Side chains at a minibinder's interface with a phasin domain

Target, a phasin domain-containing protein from Desulfosarcina ovata: MEYSQMTKRVLDFQKMSFDNWYNAVTSLQNQAVSMMDTVLDQSRWLPDDGRKAIQRWIHLCEQEGGRFKTYVDDGFTGIEKYISESKTTAPTKTKTTE

Starting binder, 79 residues: SEFMYAFILLRKIAEPASIVKEHTKDPKLKELLEKFIAAVEEDIDEAARYVEDYIEENDVSDDKEAFLNVLLLYLKMAQ

Structure prediction before any mutation:
């Protein structure tokens, strides 16, 4: 097995592991946000400014997860392109590349 | 990636507590939440004990207790 092929298999495994982890974490985050939203929607002890700040926090939690996944996906895509270009260009003419 | 998981999870626990701390008019709740936020990154069990002790030692309204129980559930989810 060439280094580039082994590297790609490790990368694919890491990407799959991240996707599985992200889906699990996102499900927990959605549950957590829903519980806090429900409890604070009924609260009379929290001033309006506090409730508005909680609503902004809920919105940011939803956006933050998406931005993080995009950042990681872009990282994996970049590494995959580099490996694919190296395999196509370099190994054919000389020897296996890193 | 474990670092980013921990970062996301800590924001789920600490941020709502911080928001409530900054906006509540109840000075005892504010003091509790200061202790909770300081503890949550270091010792989840200690953070939970602060909340549990507060509920036992104070006459907490149903609305506030519901919020505090959500914080306890967040800590359980973090484990």

The target site is mostly helical, running from Phe18 to Val72, with a loop from Ser43 to Pro47. The binder meets it chiefly through helices 1 and 4. The effect of each substitution is inferred from predicted structures, so structures and outcomes alike are computed, not measured. Each design alters the binder's running best, and its substitutions are dropped unless said to be kept.

Q: Pro16, in helix 1, rests against target Met36 and Trp57. Judge p.Pro16Leu: does predicted binding drop?

A: No, it climbs, and Leu16 is kept. It retains those partners and reaches target Ile54. Leucine probably fills this hydrophobic patch better and suits a helix better than proline.

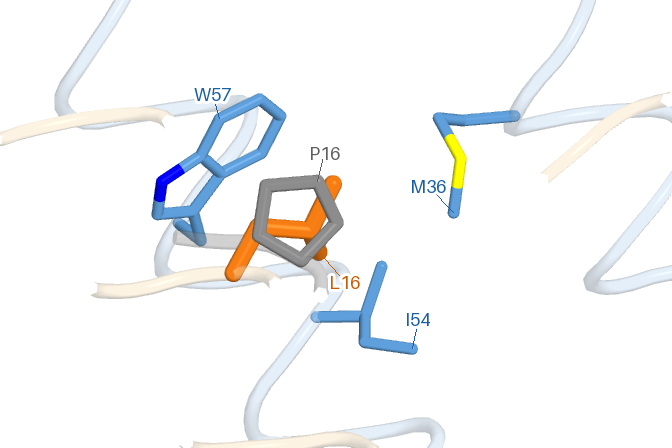
p.Pro16Leu by target Met36, Ile54 and Trp57, with the old side chain gray, the new one orange and target residues blue. Each close-up shows one of several predicted models, with close polar atoms joined by dashes; the discussion ignores those that don't recur across predictions.

Q: Glu15, in helix 1, grazes target Trp57. Is p.Glu15Ala a poorer predicted binder than the running best?

A: No, an equivalent one. Alanine also just brushes Trp57, suggesting that the glutamate contributes little.

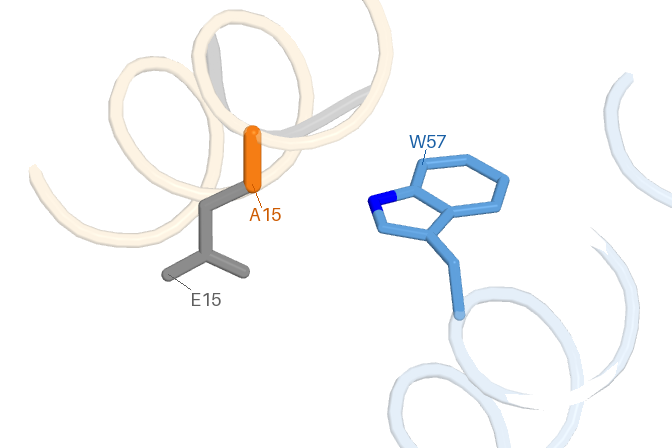
p.Glu15Ala by target Trp57.

Q: Phe67, in helix 4, lies against target Met36, Val39 and Trp45. Does p.Phe67Met hurt or help predicted binding?

A: It hurts greatly, and the model cannot place the binder reliably. Methionine is hydrophobic too, so shape or flexibility may be at fault.

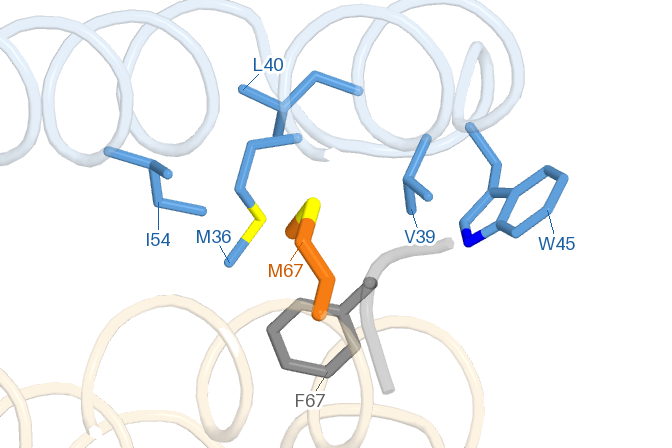
p.Phe67Met by target Met36, Val39 and Trp45.

Q: Glu2, in helix 1, touches target Trp21. Can p.Glu2Lys be regarded as beneficial for modelled engagement?

A: No, it is inconsequential. Lysine also touches Trp21, and binder Met4 picks up target Phe68. The sign of this charge seems unimportant.

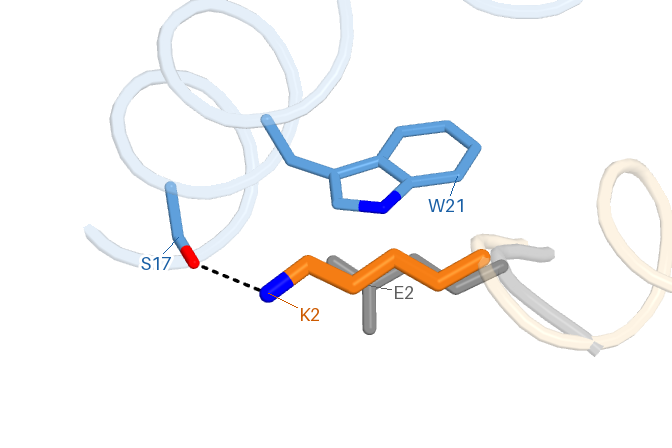
p.Glu2Lys by target Ser17 and Trp21.

Q: In helix 4, Asn69 skims target Met35, while Val70 sits against Ala32, Met35 and Met36. Judge p.Asn69Tyr/p.Val70Asn: does predicted binding drop?

A: Yes, steeply, and no dependable complex emerges. A polar amide at 70 plausibly suits these nonpolar neighbours poorly, but the tyrosine could also be responsible.

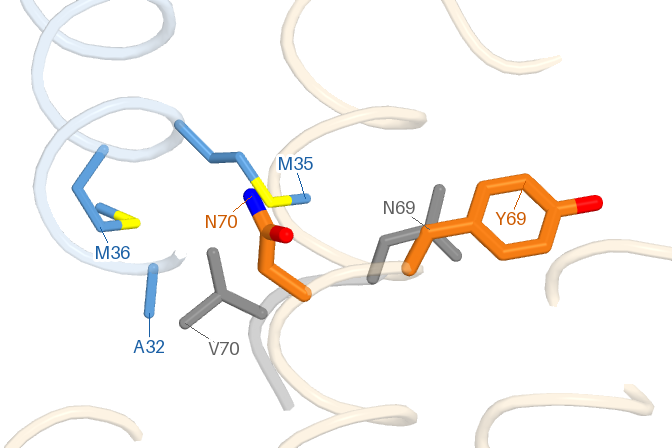
p.Asn69Tyr/p.Val70Asn, laid onto the running best's pose, by target Ala32, Met35 and Met36.

Q: In helix 4, Lys64 leans on target Trp45 and Asn69 skims Met35. Is p.Lys64Glu/p.Asn69Asp a poorer predicted binder?

A: No, an equivalent one. Both new residues touch the target as before, suggesting tolerance of negative charge, although binder Asp63 loses its hydrogen bond to Trp45.

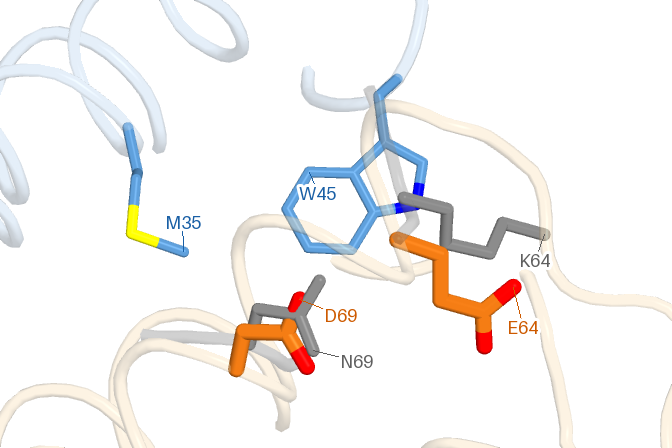
p.Lys64Glu/p.Asn69Asp by target Met35 and Trp45.

Q: Asp63, in helix 4, touches target Gln42 and hydrogen-bonds to Trp45. Say whether p.Asp63Met hurts or helps predicted binding.

A: Neither. Methionine gives up the hydrogen bond but lies against target Thr38 and Gln42, which may compensate.

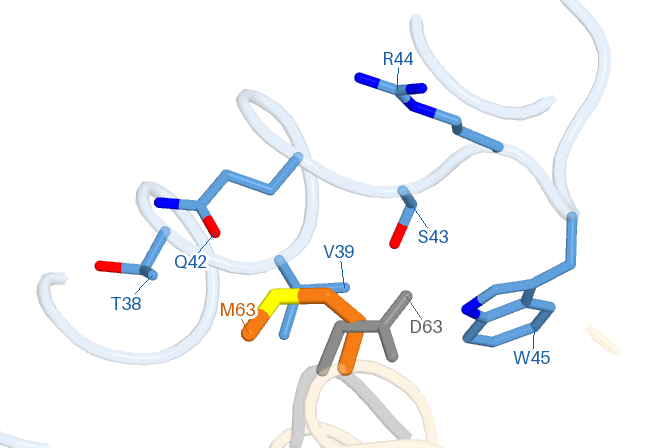
p.Asp63Met by target Thr38, Gln42 and Trp45.

Q: In helix 4, Asn69 skims target Met35, and Tyr74 contacts Ala32 and Trp57. Is p.Asn69Asp/p.Tyr74Phe beneficial for modelled engagement?

A: No, it makes little difference. The contacts persist, so the hydroxyl at 74 appears dispensable at this stage.

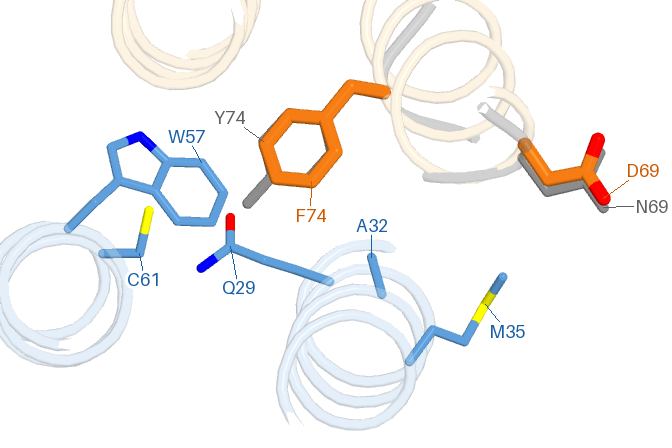
p.Asn69Asp/p.Tyr74Phe by target Ala32, Met35 and Trp57.

Q: In helix 1, Lys12 touches target Cys61, forms a salt bridge with Glu64 and makes a backbone hydrogen bond to Trp57. His23 meets target Pro47, Asp49 and Gly50. Judge p.Lys12Gln/p.His23Phe: does predicted binding drop?

A: No, it climbs sharply, and both substitutions are kept. Gln12 retains the Cys61 and Trp57 contacts and hydrogen-bonds to Glu64, which now forms a salt bridge with binder Arg11. Binder Tyr74 gains a hydrogen bond to target Gln29. Phe23 keeps histidine's partners, perhaps covering the proline and glycine better with its nonpolar ring. Neither substitution can be credited alone.

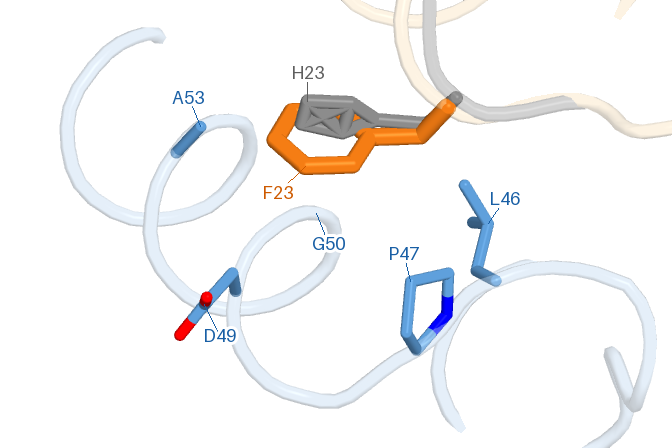
p.His23Phe by target Pro47, Asp49 and Gly50.

Q: Val60, in a binder loop, has no consistent contact with the target. Is p.Val60Pro a poorer predicted binder?

A: No, a comparable one. Proline also stays clear of the target, and the loop presumably accommodates its rigidity.

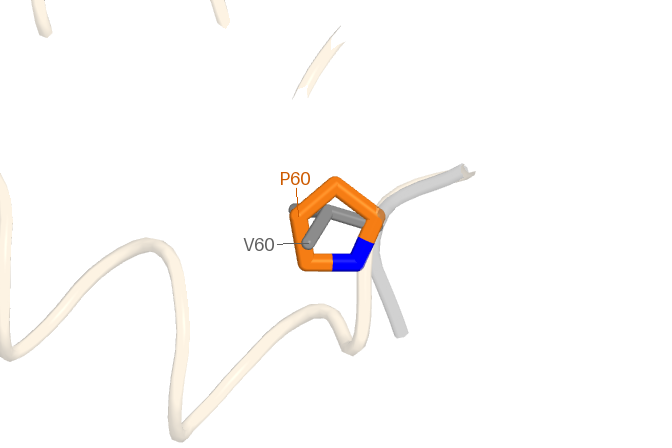
p.Val60Pro, with no target residue near enough to draw.

Q: Leu9, in helix 1, touches target Gln29. Tyr74 hydrogen-bonds to that residue and contacts Ala32 and Trp57. Does p.Leu9Glu/p.Tyr74Leu hurt or help predicted binding?

A: It hurts greatly. Glu9 makes no lasting contact, Leu74 only grazes Trp57, and binder Tyr5 loses target Trp21 and Val25. Either the new charge or the missing ring could loosen this end of the interface.

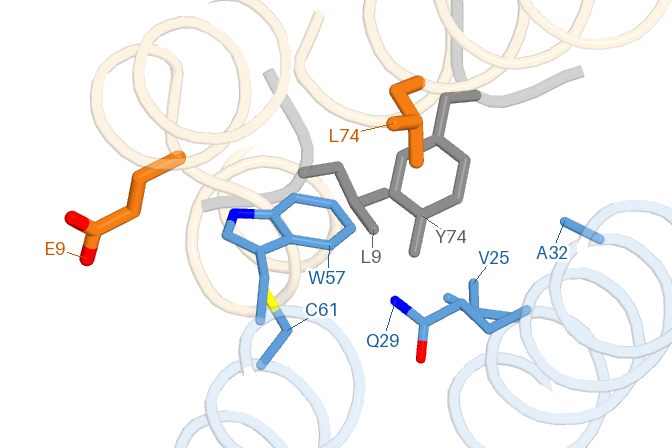
p.Leu9Glu/p.Tyr74Leu by target Gln29, Ala32 and Trp57.

Q: Gln12 bonds to target Trp57 and Glu64 and touches Cys61, while Asn69 skims Met35. Can p.Gln12Ile/p.Asn69Trp be regarded as beneficial for modelled engagement?

A: No, it is very detrimental. Trp69 settles against Met35, but Ile12 cannot hydrogen-bond to Glu64, and binder Arg11 loses its salt bridge. Leaving that carboxylate unpaired may be costly, though tryptophan's bulk could also matter.

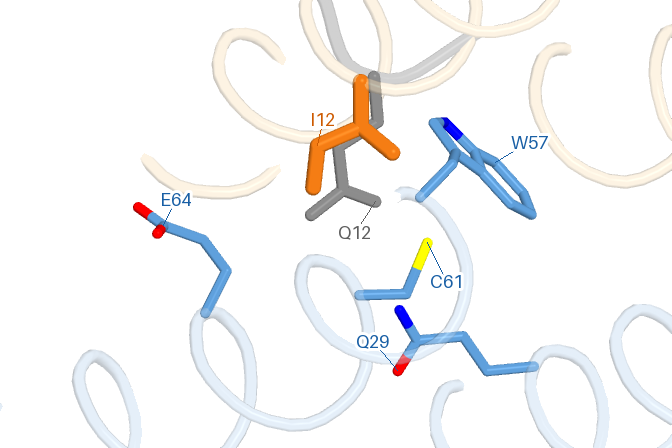
p.Gln12Ile by target Trp57, Cys61 and Glu64.

Q: Leu16 nestles among target Met36, Ile54 and Trp57. Judge p.Leu16Val: does predicted binding drop?

A: Yes, steeply. Valine reaches only Ile54, the binder shifts, and its Tyr5 loses a hydrogen bond to target Gln29. Valine is probably too short to span the patch.

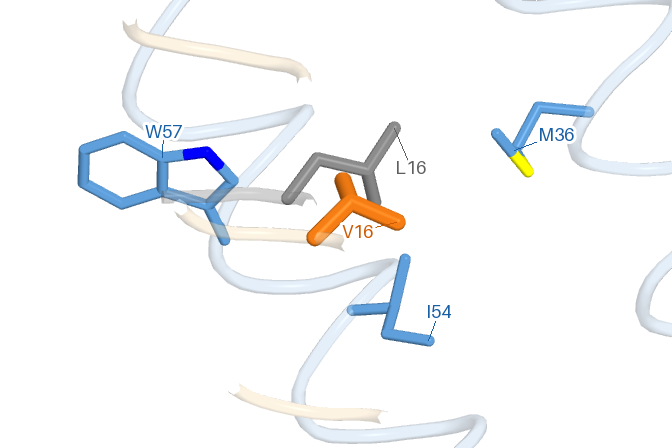
p.Leu16Val by target Met36, Ile54 and Trp57.

Q: Val70 sits against target Ala32, Met35 and Met36. Is p.Val70Tyr a poorer predicted binder?

A: Yes, much poorer. Tyrosine reaches target Trp57 but leaves Met35, while binder Leu16 loses Met36 and Tyr74 loses Ala32. The large ring seems to crowd its neighbours off the target.

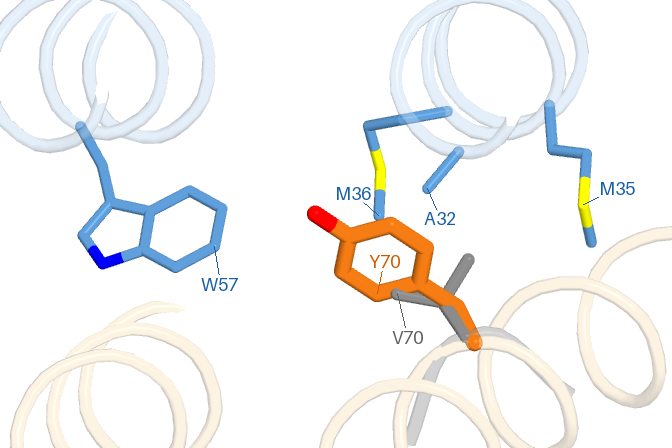
p.Val70Tyr by target Ala32, Met35, Met36 and Trp57.

Q: Phe23 covers target Pro47, Asp49 and Gly50, and Asn69 skims Met35. Say whether p.Phe23Met/p.Asn69Leu hurts or helps predicted binding.

A: It hurts. Leu69 rests on Met35, but Met23 loses Asp49, and binder Lys64 leaves target Trp45. A flat ring may fit better at 23, although the two effects cannot be separated.

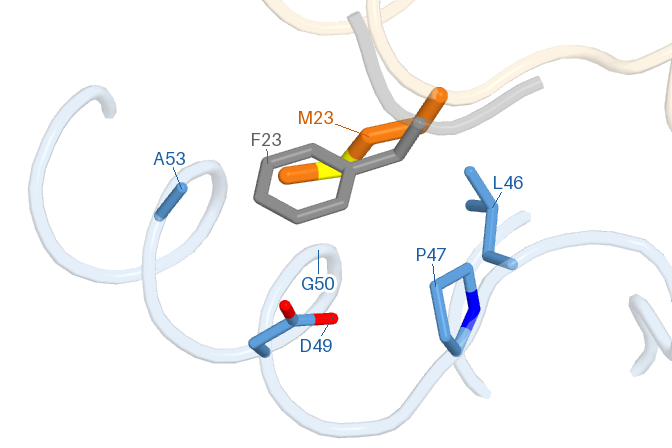
p.Phe23Met by target Pro47, Asp49 and Gly50.

Q: Phe67 lies against target Met36, Val39 and Trp45. Is p.Phe67Leu beneficial for modelled engagement?

A: No, it is inconsequential, even though leucine retains only Met36. A ring is apparently not required. The contacts do not explain why leucine is tolerated when methionine, in an earlier background, is not.

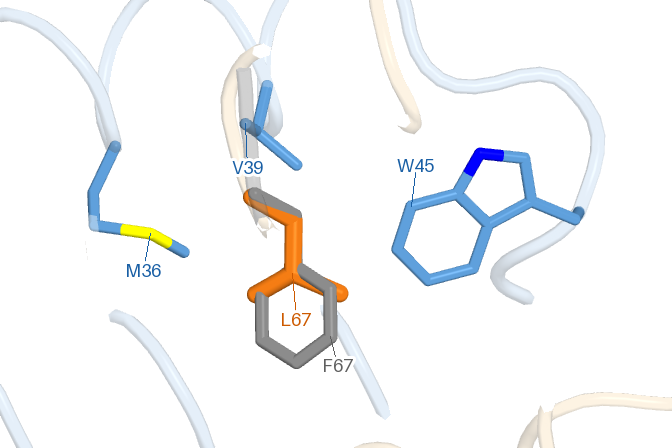
p.Phe67Leu by target Met36, Val39 and Trp45.

Q: Asp63 touches target Gln42, Ser43 and Trp45, hydrogen-bonding to the last, and Phe67 contacts Met36, Val39 and Trp45. Judge p.Asp63Gln/p.Phe67Ile: does predicted binding drop?

A: Yes, sharply. Gln63 trades Gln42 for Val39 and loses the hydrogen bond, while Ile67 loses Val39. Earlier designs tolerate losing either that bond or position 67's Val39 contact, so isoleucine's branching near the backbone, or the combination, may be responsible.

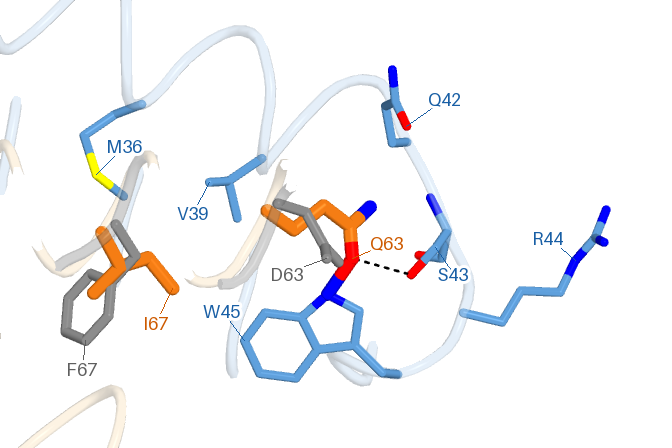
p.Asp63Gln/p.Phe67Ile by target Met36, Val39, Gln42 and Trp45.

Q: Phe23 covers target Pro47, Asp49 and Gly50. Is p.Phe23Tyr a poorer predicted binder?

A: No, an equivalent one. Tyrosine keeps those contacts, and binder Thr24 gains a hydrogen bond to the backbone of target Trp45. The shared ring is probably what counts.

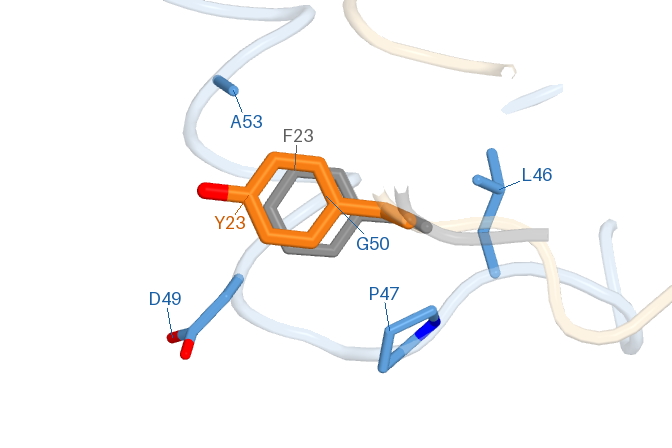
p.Phe23Tyr by target Pro47, Asp49 and Gly50.

Q: Gln12 bonds to target Trp57 and Glu64 and touches Cys61, while Leu16 contacts Met36, Ile54 and Trp57. Does p.Gln12Glu/p.Leu16Phe hurt or help predicted binding?

A: It hurts greatly. Glu12 puts a negative charge beside Glu64. Phe16 keeps leucine's partners, but binder Phe67 loses Met36 and Tyr74 loses its hydrogen bond to target Gln29. Repulsion, crowding or both could explain this.

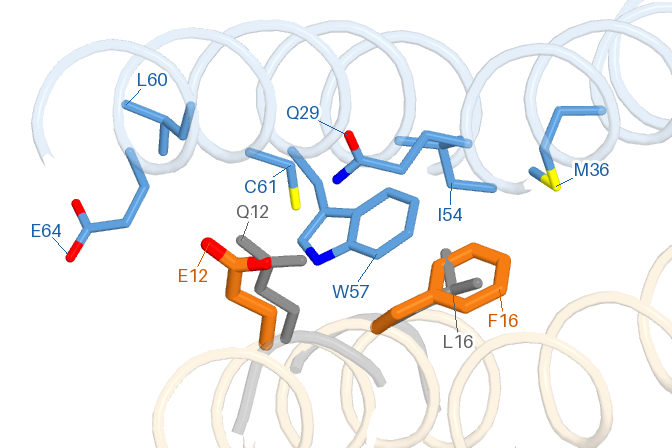
p.Gln12Glu/p.Leu16Phe by target Met36, Ile54, Trp57 and Glu64.

The best design overall is p.Lys12Gln/p.Pro16Leu/p.His23Phe, with a confidently modelled interface and far better predicted binding than the start.

Final binder: SEFMYAFILLRQIAELASIVKEFTKDPKLKELLEKFIAAVEEDIDEAARYVEDYIEENDVSDDKEAFLNVLLLYLKMAQ

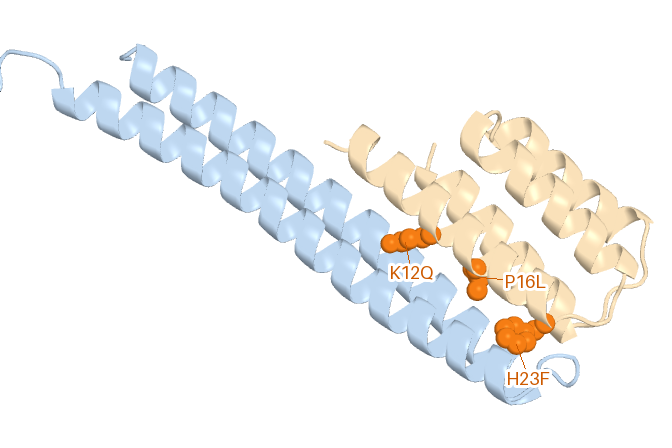
The final complex, with the target pale blue, the binder pale orange and the side chains that differ from the start as orange spheres.

For this target, the predictions favor a closely fitted hydrophobic centre. Binder position 16 does best with leucine against target Met36, Ile54 and Trp57, position 70 with compact valine beside Ala32 and Met35, and position 67 with phenylalanine or leucine on Met36. Around these, they favor an aromatic ring at 23 over target Pro47 and Gly50, probably another at 74, and glutamine at 12, with Arg11, to partner target Glu64. Binder Tyr5 also makes broad contact, from target Trp21 to Phe68, but is untested. Positions 2, 15, 60, 63 and 64 each tolerate a change.

The predictions argue against proline or valine at 16, methionine at 67 and tyrosine at 70. Evidence from paired substitutions is less certain, but cautions against glutamate at 9, isoleucine or glutamate at 12, phenylalanine at 16, methionine at 23, glutamine at 63 with isoleucine at 67, large hydrophobic residues at 69, asparagine at 70 and leucine at 74.